# Redesigning a minibinder for a bacterial LysR family transcriptional regulator

Target sequence: MRLRYIELFHAVLSTGSLTGAANLLNISQPAASKALQQAESHLGFPLFSRVRGRLQPTQQALLMRHHIDRIMQEMYDLQRLSANITRPE

Starting binder, 72 residues: SEESEEEKIDKLADKLGKEIISGKISEEDVEKKGSKLKNAKYLEDLADYARDEGASKKYYDILIRLAEKLKQ

Folding the sequences together gives this model.
Amino acid sequence: MRLRYIELFHAVLSTGSLTGAANLLNISQPAASKALQQAESHLGFPLFSRVRGRLQPTQQALLMRHHIDRIMQEMYDLQRLSANITRPE
Amino acid sequence: SEESEEEKIDKLADKLGKEIISGKISEEDVEKKGSKLKNAKYLEDLADYARDEGASKKYYDILIRLAEKLKQ
Repeated sequence: MRLRYIELFHAVLSTGSLTGAANLLNISQPAASKALQQAESHLGFPLFSRVRGRLQPTQQALLMRHHIDRIMQEMYDLQRLSANITRPE
Repeated sequence: SEESEEEKIDKLADKLGKEIISGKISEEDVEKKGSKLKNAKYLEDLADYARDEGASKKYYDILIRLAEKLKQ
């Protein structure tokens, strides 16, 4: 499992669309589409399904959501820690 | 080394997406270029992109039709 797949999955969940995820990650929408296909191919199951023209998380994706959210939170915490290492209080 | 077929398809998808959003592409060219992708998920996602960005509904309809043909 690559970190970029986790970031993409989190971005689609957070924005509700592949277009929004692409904007958030500052990549083209087709690049986001390909990355999602690669993530699903690597996992061996879909993360999203198209329902009435909208992407909805699959049951499999929902099982992973808690872990994805924790990984993203730990990444943000690490970024904050690194920014503050040279600032004594 | 030489550009793979996958890389060529990815570049085509990126360029087609930009052309669709600009609105400066004919329906014929959307169909022609879209058919070269041979990837239903790319086509569906591009159609959603066109809709989300407010591009002409005719581009959405073409891209969905192409995707449906690949699924049959």

All structures and binding changes described here were predicted by a computational model, not observed in an experiment.

## The middle of the binder's helix 3

Round 1 swapped the binder's Asp45 to Phe and Leu46 to Phe. Asp45 had rested against the target's Leu18 and Ser33, with hydrogen bonds to Ser33 and the backbone at Gln29, while Leu46 only grazed Gln29 and Pro30. Predicted binding was greatly reduced, and the model could not place the binder reliably. A bulky ring cannot make a carboxylate's hydrogen bonds, which may explain the loss, though either swap could have contributed.

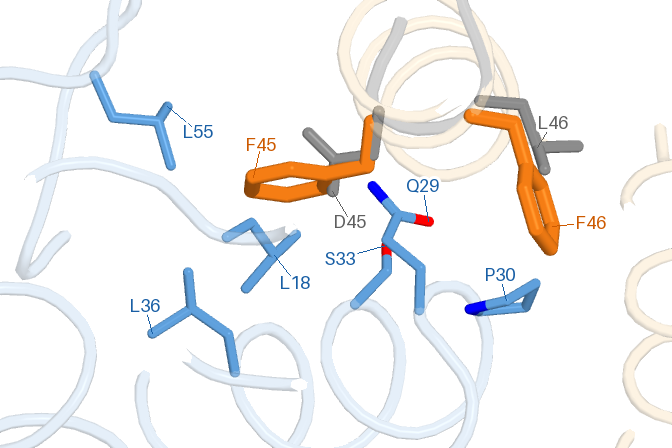
Asp45 to Phe and Leu46 to Phe, overlaid on the earlier pose near the target's Leu18, Gln29, Pro30 and Ser33, with old side chains gray, new ones orange and target residues blue. Throughout, dashed lines are the polar contacts of just the one model drawn; some don't hold up in repeat predictions, and the text doesn't count them.

Round 2, again from the starting design, changed Asp45 to Glu, Asp48 to Glu and Ile64 to Val. The binder's Asp48 had formed a salt bridge with the target's Arg50, which Ile64 in helix 4 only brushed. Predicted affinity decreased sharply, and no dependable pose emerged. Every charge was preserved, so size or geometry probably mattered. One possibility was that a longer acid at 45 no longer fitted beside the target's Ser33.

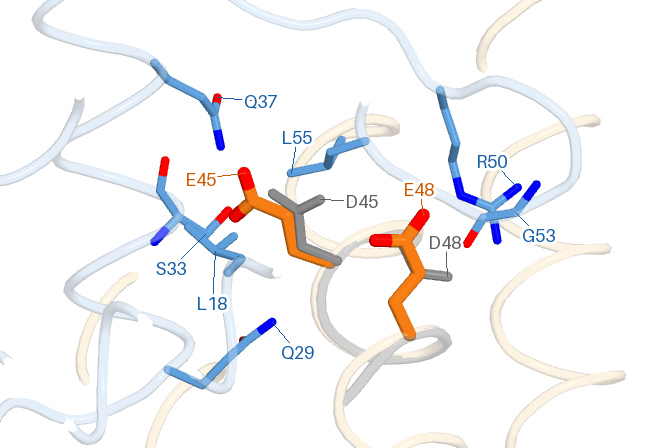
Asp45 to Glu and Asp48 to Glu, overlaid on the earlier pose near the target's Leu18, Gln29, Ser33 and Arg50.

## Helix 3 and the target's charged residues

Round 3 made one swap, Lys41 to Arg, near the start of the binder's helix 3. The lysine had lain against the target's Gln37 and paired with Glu40. Predicted binding was greatly improved, and this became the running best. Arg41 kept both contacts and also reached the target's Leu36, while the binder's Glu6 stopped packing against the target's Lys34. Arginine's broad, flat guanidinium group probably covered more of this helix while still offering a positive charge to Glu40.

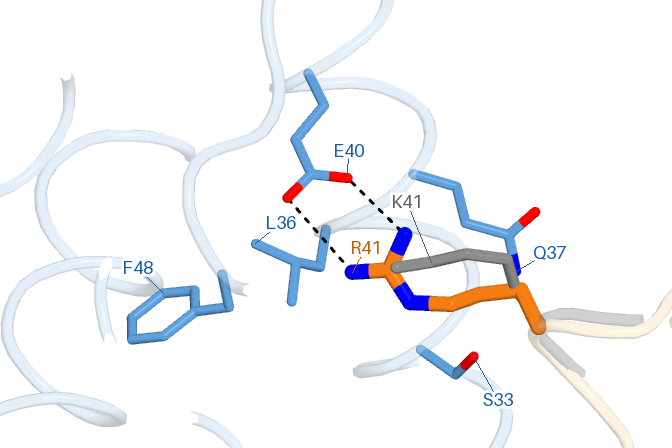
Lys41 to Arg beside the target's Leu36, Gln37 and Glu40.

In round 4, the Arg41 design received Glu44 to Lys, at a position that had leaned on the target's Arg50. Predicted affinity decreased steeply, leaving the binding mode uncertain. The reversal put a positive charge next to an arginine, making repulsion a likely cause.

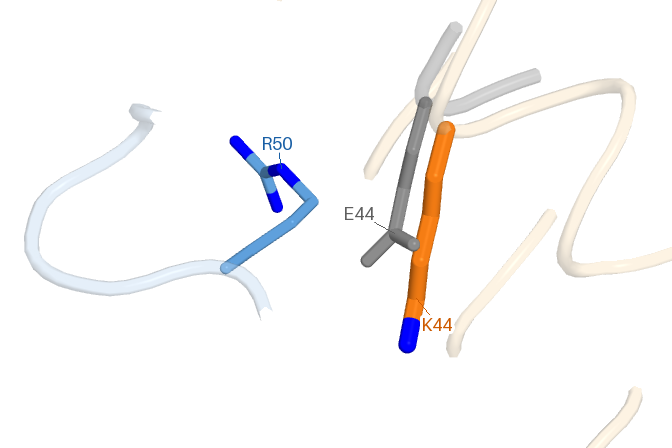
Glu44 to Lys beside the target's Arg50.

## Facing the target's Pro30 to Gln37

Round 5 combined Asp10 to Gln, Tyr42 to Phe and Ile64 to Val. Asp10, in the binder's helix 1, had touched the target's Lys34. Tyr42 had covered Pro30, Ser33 and Lys34, and Ile64 had been at the edge of Arg50. Predicted binding was essentially unchanged, so the running best stayed. Gln10 still met Lys34, Phe42 held Pro30 and Ser33 but not Lys34, and Val64 made no lasting contact. Several charged contacts shifted elsewhere. The tyrosine's hydroxyl appeared dispensable, although the swaps could have offset one another.

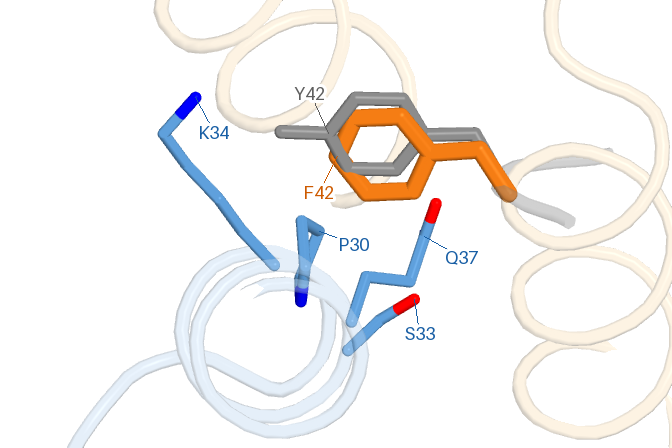
Tyr42 to Phe among the target's Pro30, Ser33, Lys34 and Gln37.

Round 6 swapped Tyr42 to Asn alone, replacing the ring that lay across the target's Pro30, Ser33 and Lys34. Predicted binding was reduced. Asn42 formed a hydrogen bond with the target's Gln37 but gave up all of that packing, and the binder's Tyr60 lost its hydrogen bond to the target's Arg50. A small polar group apparently could not make up for the surface an aromatic ring had covered.

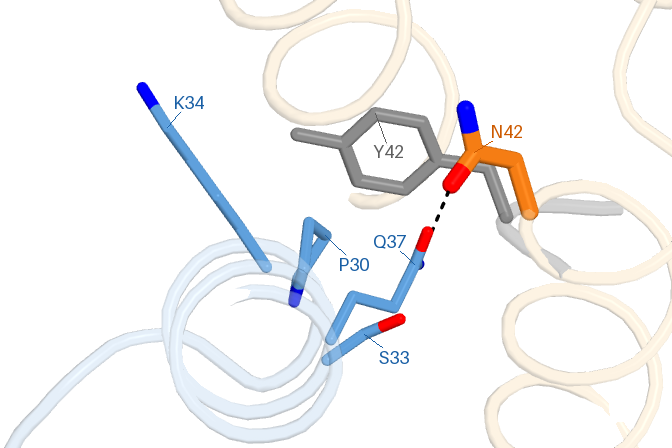
Tyr42 to Asn facing the target's Pro30, Ser33, Lys34 and Gln37.

Round 7 brought together Tyr42 to Ser, Asp48 to Lys and Arg51 to Gly. Besides the ring's packing and Asp48's salt bridge, this involved the binder's Arg51, which had hydrogen-bonded to the target's Gly53 backbone, touched Arg54 and sat near the like charge of Arg50. A large decrease in predicted affinity followed, with no trustworthy pose. Losing the ring, facing Arg50 with a lysine and loosening the helix with glycine were all plausible causes.

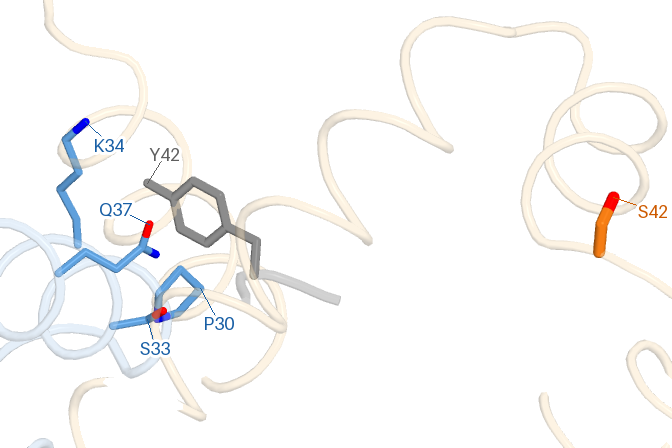
Tyr42 to Ser, overlaid on the earlier pose near the target's Pro30, Ser33 and Lys34.

## Around the target's Leu18, Thr19 and Gln29

The swaps in round 8 were Glu6 to Met, Tyr49 to His and Asp52 to Pro. The binder's Glu6 had paired with the target's Lys34, Tyr49 had rested on Thr19 and Gln29, and Asp52 had hydrogen-bonded to Thr19 and paired with Arg54. Predicted binding was much reduced, and the complex could not be modelled with confidence. Two salt-bridging acids were removed together, and proline may also have distorted the end of helix 3.

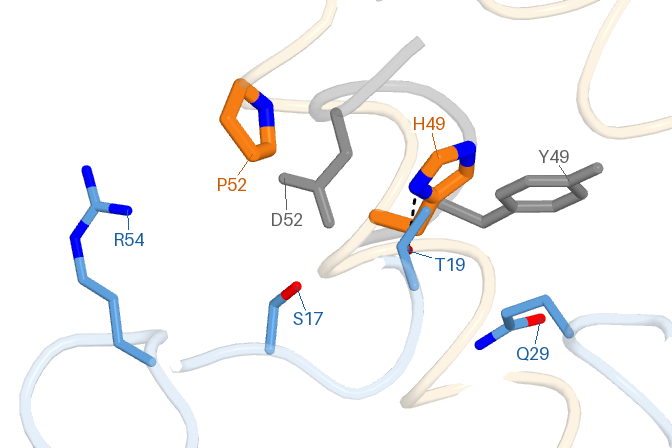
Tyr49 to His and Asp52 to Pro near the target's Thr19, Gln29 and Arg54.

Round 9 tried Asp45 to Pro and Leu46 to Gly, replacing the binder's hydrogen-bond partner for the target's Gln29 and Ser33 along with its lightly touching neighbor. Predicted affinity decreased heavily, and no reliable placement was found. Both new residues tend to destabilize helices, so the fold may have suffered along with the hydrogen bonds.

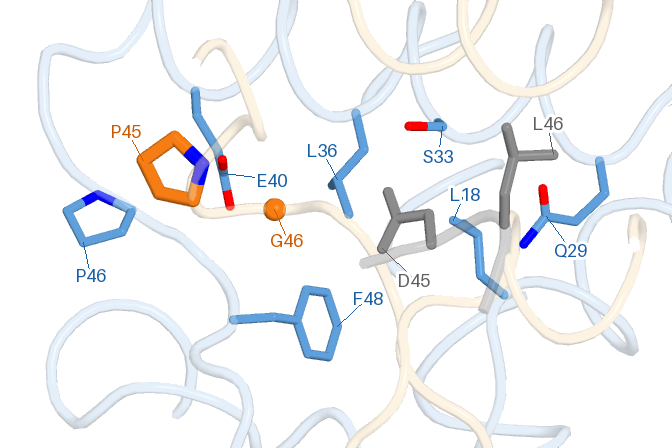
Asp45 to Pro and Leu46 to Gly, overlaid on the earlier pose near the target's Leu18, Gln29 and Ser33.

## Along helices 1 and 3 of the binder

Round 10 paired Tyr42 to Gln with Asp48 to Thr, at the positions that had covered the target's Pro30, Ser33 and Lys34 and bridged to Arg50. Predicted binding was strongly reduced, and the pose became doubtful. Glutamine lacks a ring and threonine a charge, so two separate holds on the target probably weakened together.

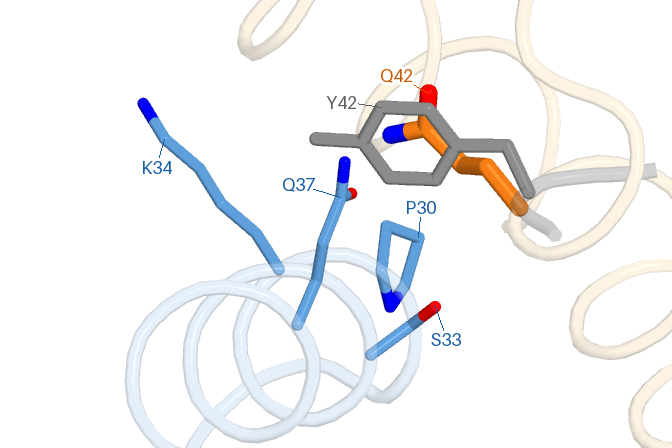
Tyr42 to Gln near the target's Pro30, Ser33, Lys34 and Gln37.

In round 11 the binder took Asp14 to Phe and Tyr49 to Lys. Asp14 had hydrogen-bonded to the target's Ser28, and Tyr49 had lain over Thr19 and Gln29. The result was a large decrease in predicted affinity, without a credible pose. Phenylalanine could not have kept the bond to Ser28, and lysine replaced a broad ring with a flexible, positive chain. Either might have been responsible.

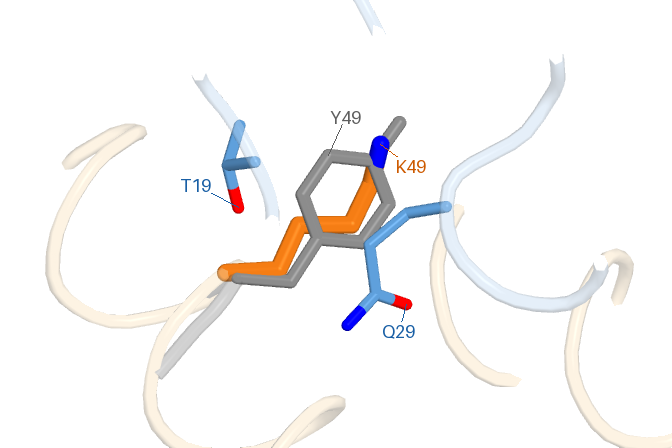
Tyr49 to Lys beside the target's Thr19 and Gln29.

Round 12 introduced Lys38 to Glu, Tyr42 to Asp and Asp48 to Phe. The binder's Lys38, in a loop, had made no regular contact, whereas Tyr42 had packed around the target's Pro30 and Asp48 had paired with Arg50. Predicted binding was greatly reduced. Glu38 stayed clear of the target, Asp42 paired with Lys34 and hydrogen-bonded to Gln37, and Phe48 settled against Arg50 and Gly53. The binder's Asp45 gained a salt bridge to the target's Arg50, while Glu6 lost its bridge to Lys34. Despite the new contacts, these sites seemed to prefer the original arrangement, a ring at 42 and an acid at 48.

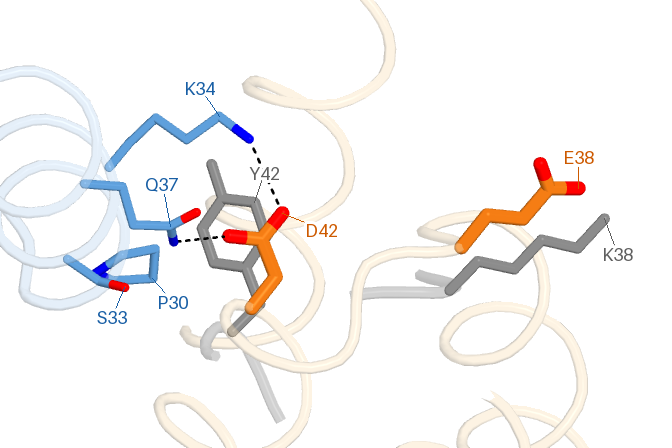
Tyr42 to Asp and Lys38 to Glu, with the target's Pro30, Ser33, Lys34 and Gln37.

Round 13 consisted of Lys11 to Met, Arg41 to Glu and Arg51 to Lys. The binder's Lys11 had no stable contact, Arg41 had met the target's Leu36, Gln37 and Glu40, and Arg51 had met Gly53 and Arg54. Predicted affinity decreased drastically, and the model settled on no clear pose. An acid facing the target's Glu40 was the likeliest cause, though it was not tested alone.

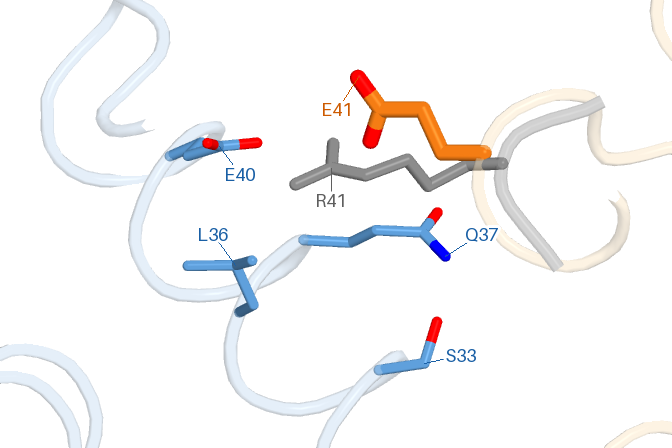
Arg41 to Glu near the target's Leu36, Gln37 and Glu40.

Round 14 applied Ala40 to Pro, Tyr42 to Glu and Asp45 to Ala. The binder's Ala40 had not consistently touched the target, while Tyr42 and Asp45 had both contacted Ser33 and the surface around it. Once modelled, binding was reduced by a wide margin, with no dependable pose. Removing the ring and the hydrogen-bonding acid together probably stripped the center of the interface, and the proline's share was unclear.

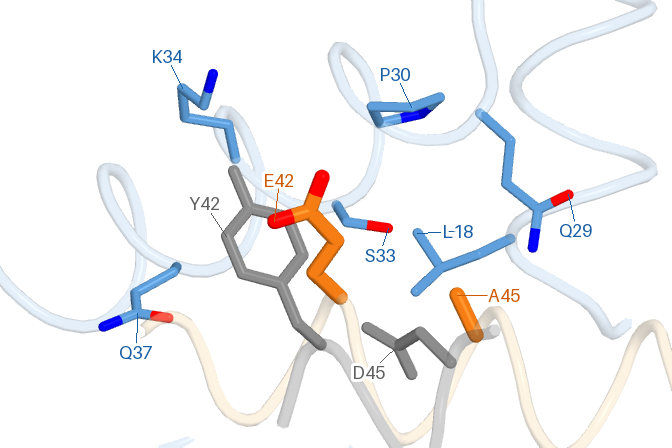
Asp45 to Ala and Tyr42 to Glu near the target's Leu18, Gln29, Pro30, Ser33 and Lys34.

## Around the target's Ser28, Pro30 and Arg50

Round 15 swapped Asp14 to Glu and Asp48 to Glu. These binder residues had hydrogen-bonded to the target's Ser28 and paired with Arg50, respectively. Predicted affinity increased, and the variant replaced the Arg41 design as the running best.

Glu14 kept the bond to Ser28 and added packing on Pro30. Glu48 kept its salt bridge, packed against Leu18 and Arg50, and formed hydrogen bonds with Thr19 and the backbone of Leu18 and Thr19. The binder's Asp45 also paired with the target's Arg50, while Tyr60 let go of it. The extra methylene at 48 probably brought the carboxylate within reach of backbone NH groups at the start of a target helix, a favorable place for negative charge. The two swaps were not separated, but Glu48's presence here pointed to Glu45 as the likelier problem in round 2.

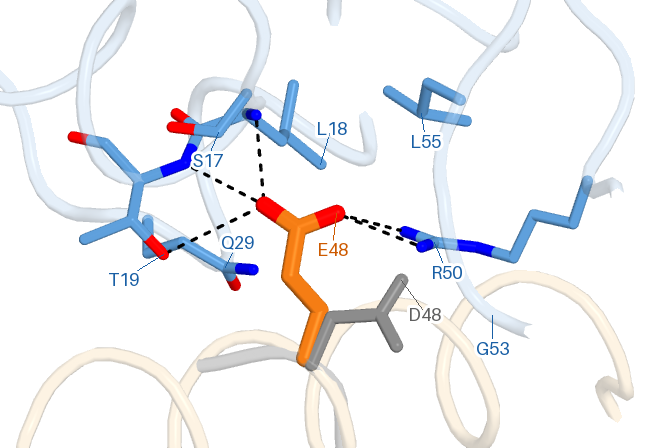
Asp48 to Glu among the target's Ser17, Leu18, Thr19 and Arg50.

Round 16 added Ala13 to Leu, Leu46 to Met and Tyr60 to Glu to that design. The binder's Ala13 had only skimmed the target's Pro30, Leu46 had skimmed Gln29 and Pro30, and Tyr60 no longer made a regular contact. Predicted binding was improved, giving a new running best. Leu13 and Met46 remained marginal, and Glu60 stayed off the target. Elsewhere, the binder's Glu48 gained the target's Ser17, Tyr42 exchanged Ser33 for Gln37, and Arg41 lost its packing on Leu36 and Gln37. These contacts did not readily explain the gain.

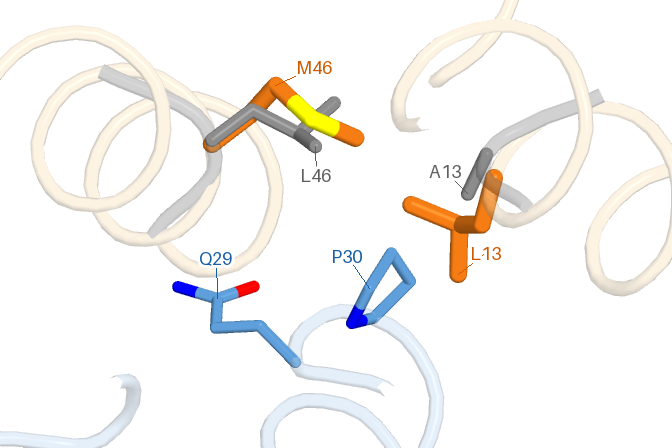
Leu46 to Met and Ala13 to Leu near the target's Gln29 and Pro30.

## What the target wants from a binder

The best design overall came from round 16 and carried Leu13, Glu14, Arg41, Met46, Glu48 and Glu60. Its interface was modelled with confidence, and its predicted binding was greatly improved over the start.

Final sequence: SEESEEEKIDKLLEKLGKEIISGKISEEDVEKKGSKLKNARYLEDMAEYARDEGASKKYEDILIRLAEKLKQ

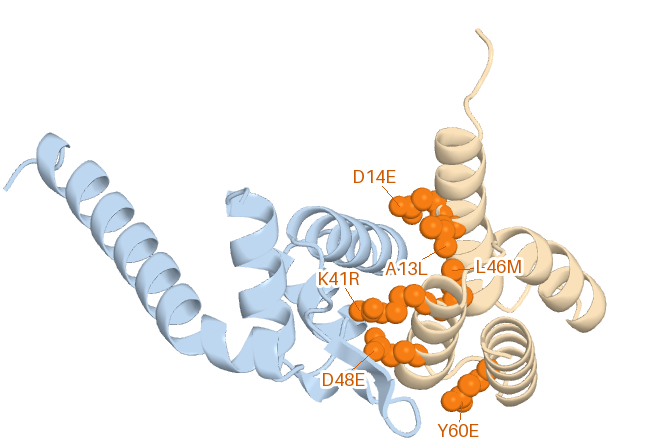
The final complex, with the target pale blue, the binder pale orange and side chains that differ from the start as orange spheres.

The predictions favor an interface carried by the binder's helix 3. Single swaps gave the clearest evidence: arginine at 41 opposite the target's Glu40, an aromatic ring at 42 against the helix running from Pro30 to Gln37, and glutamate rather than lysine at 44 beside Arg50.

Combined swaps suggested the rest. The model favors aspartate at 45 for the target's Gln29 and Ser33, since every variant replacing it lost its pose, even with glutamate. At 48 it favors glutamate, long enough to link Arg50 with the Leu18 and Thr19 backbone. Tyr49 over the target's Gln29 and Asp52 at Thr19 appear worth keeping, with helix 1 supplying Glu14 for Ser28 and a residue at 10 that meets Lys34.

The predictions argue against positive charge at 44 or 48, an acid at 41, nonaromatic polar residues at 42, and proline or glycine in helix 3.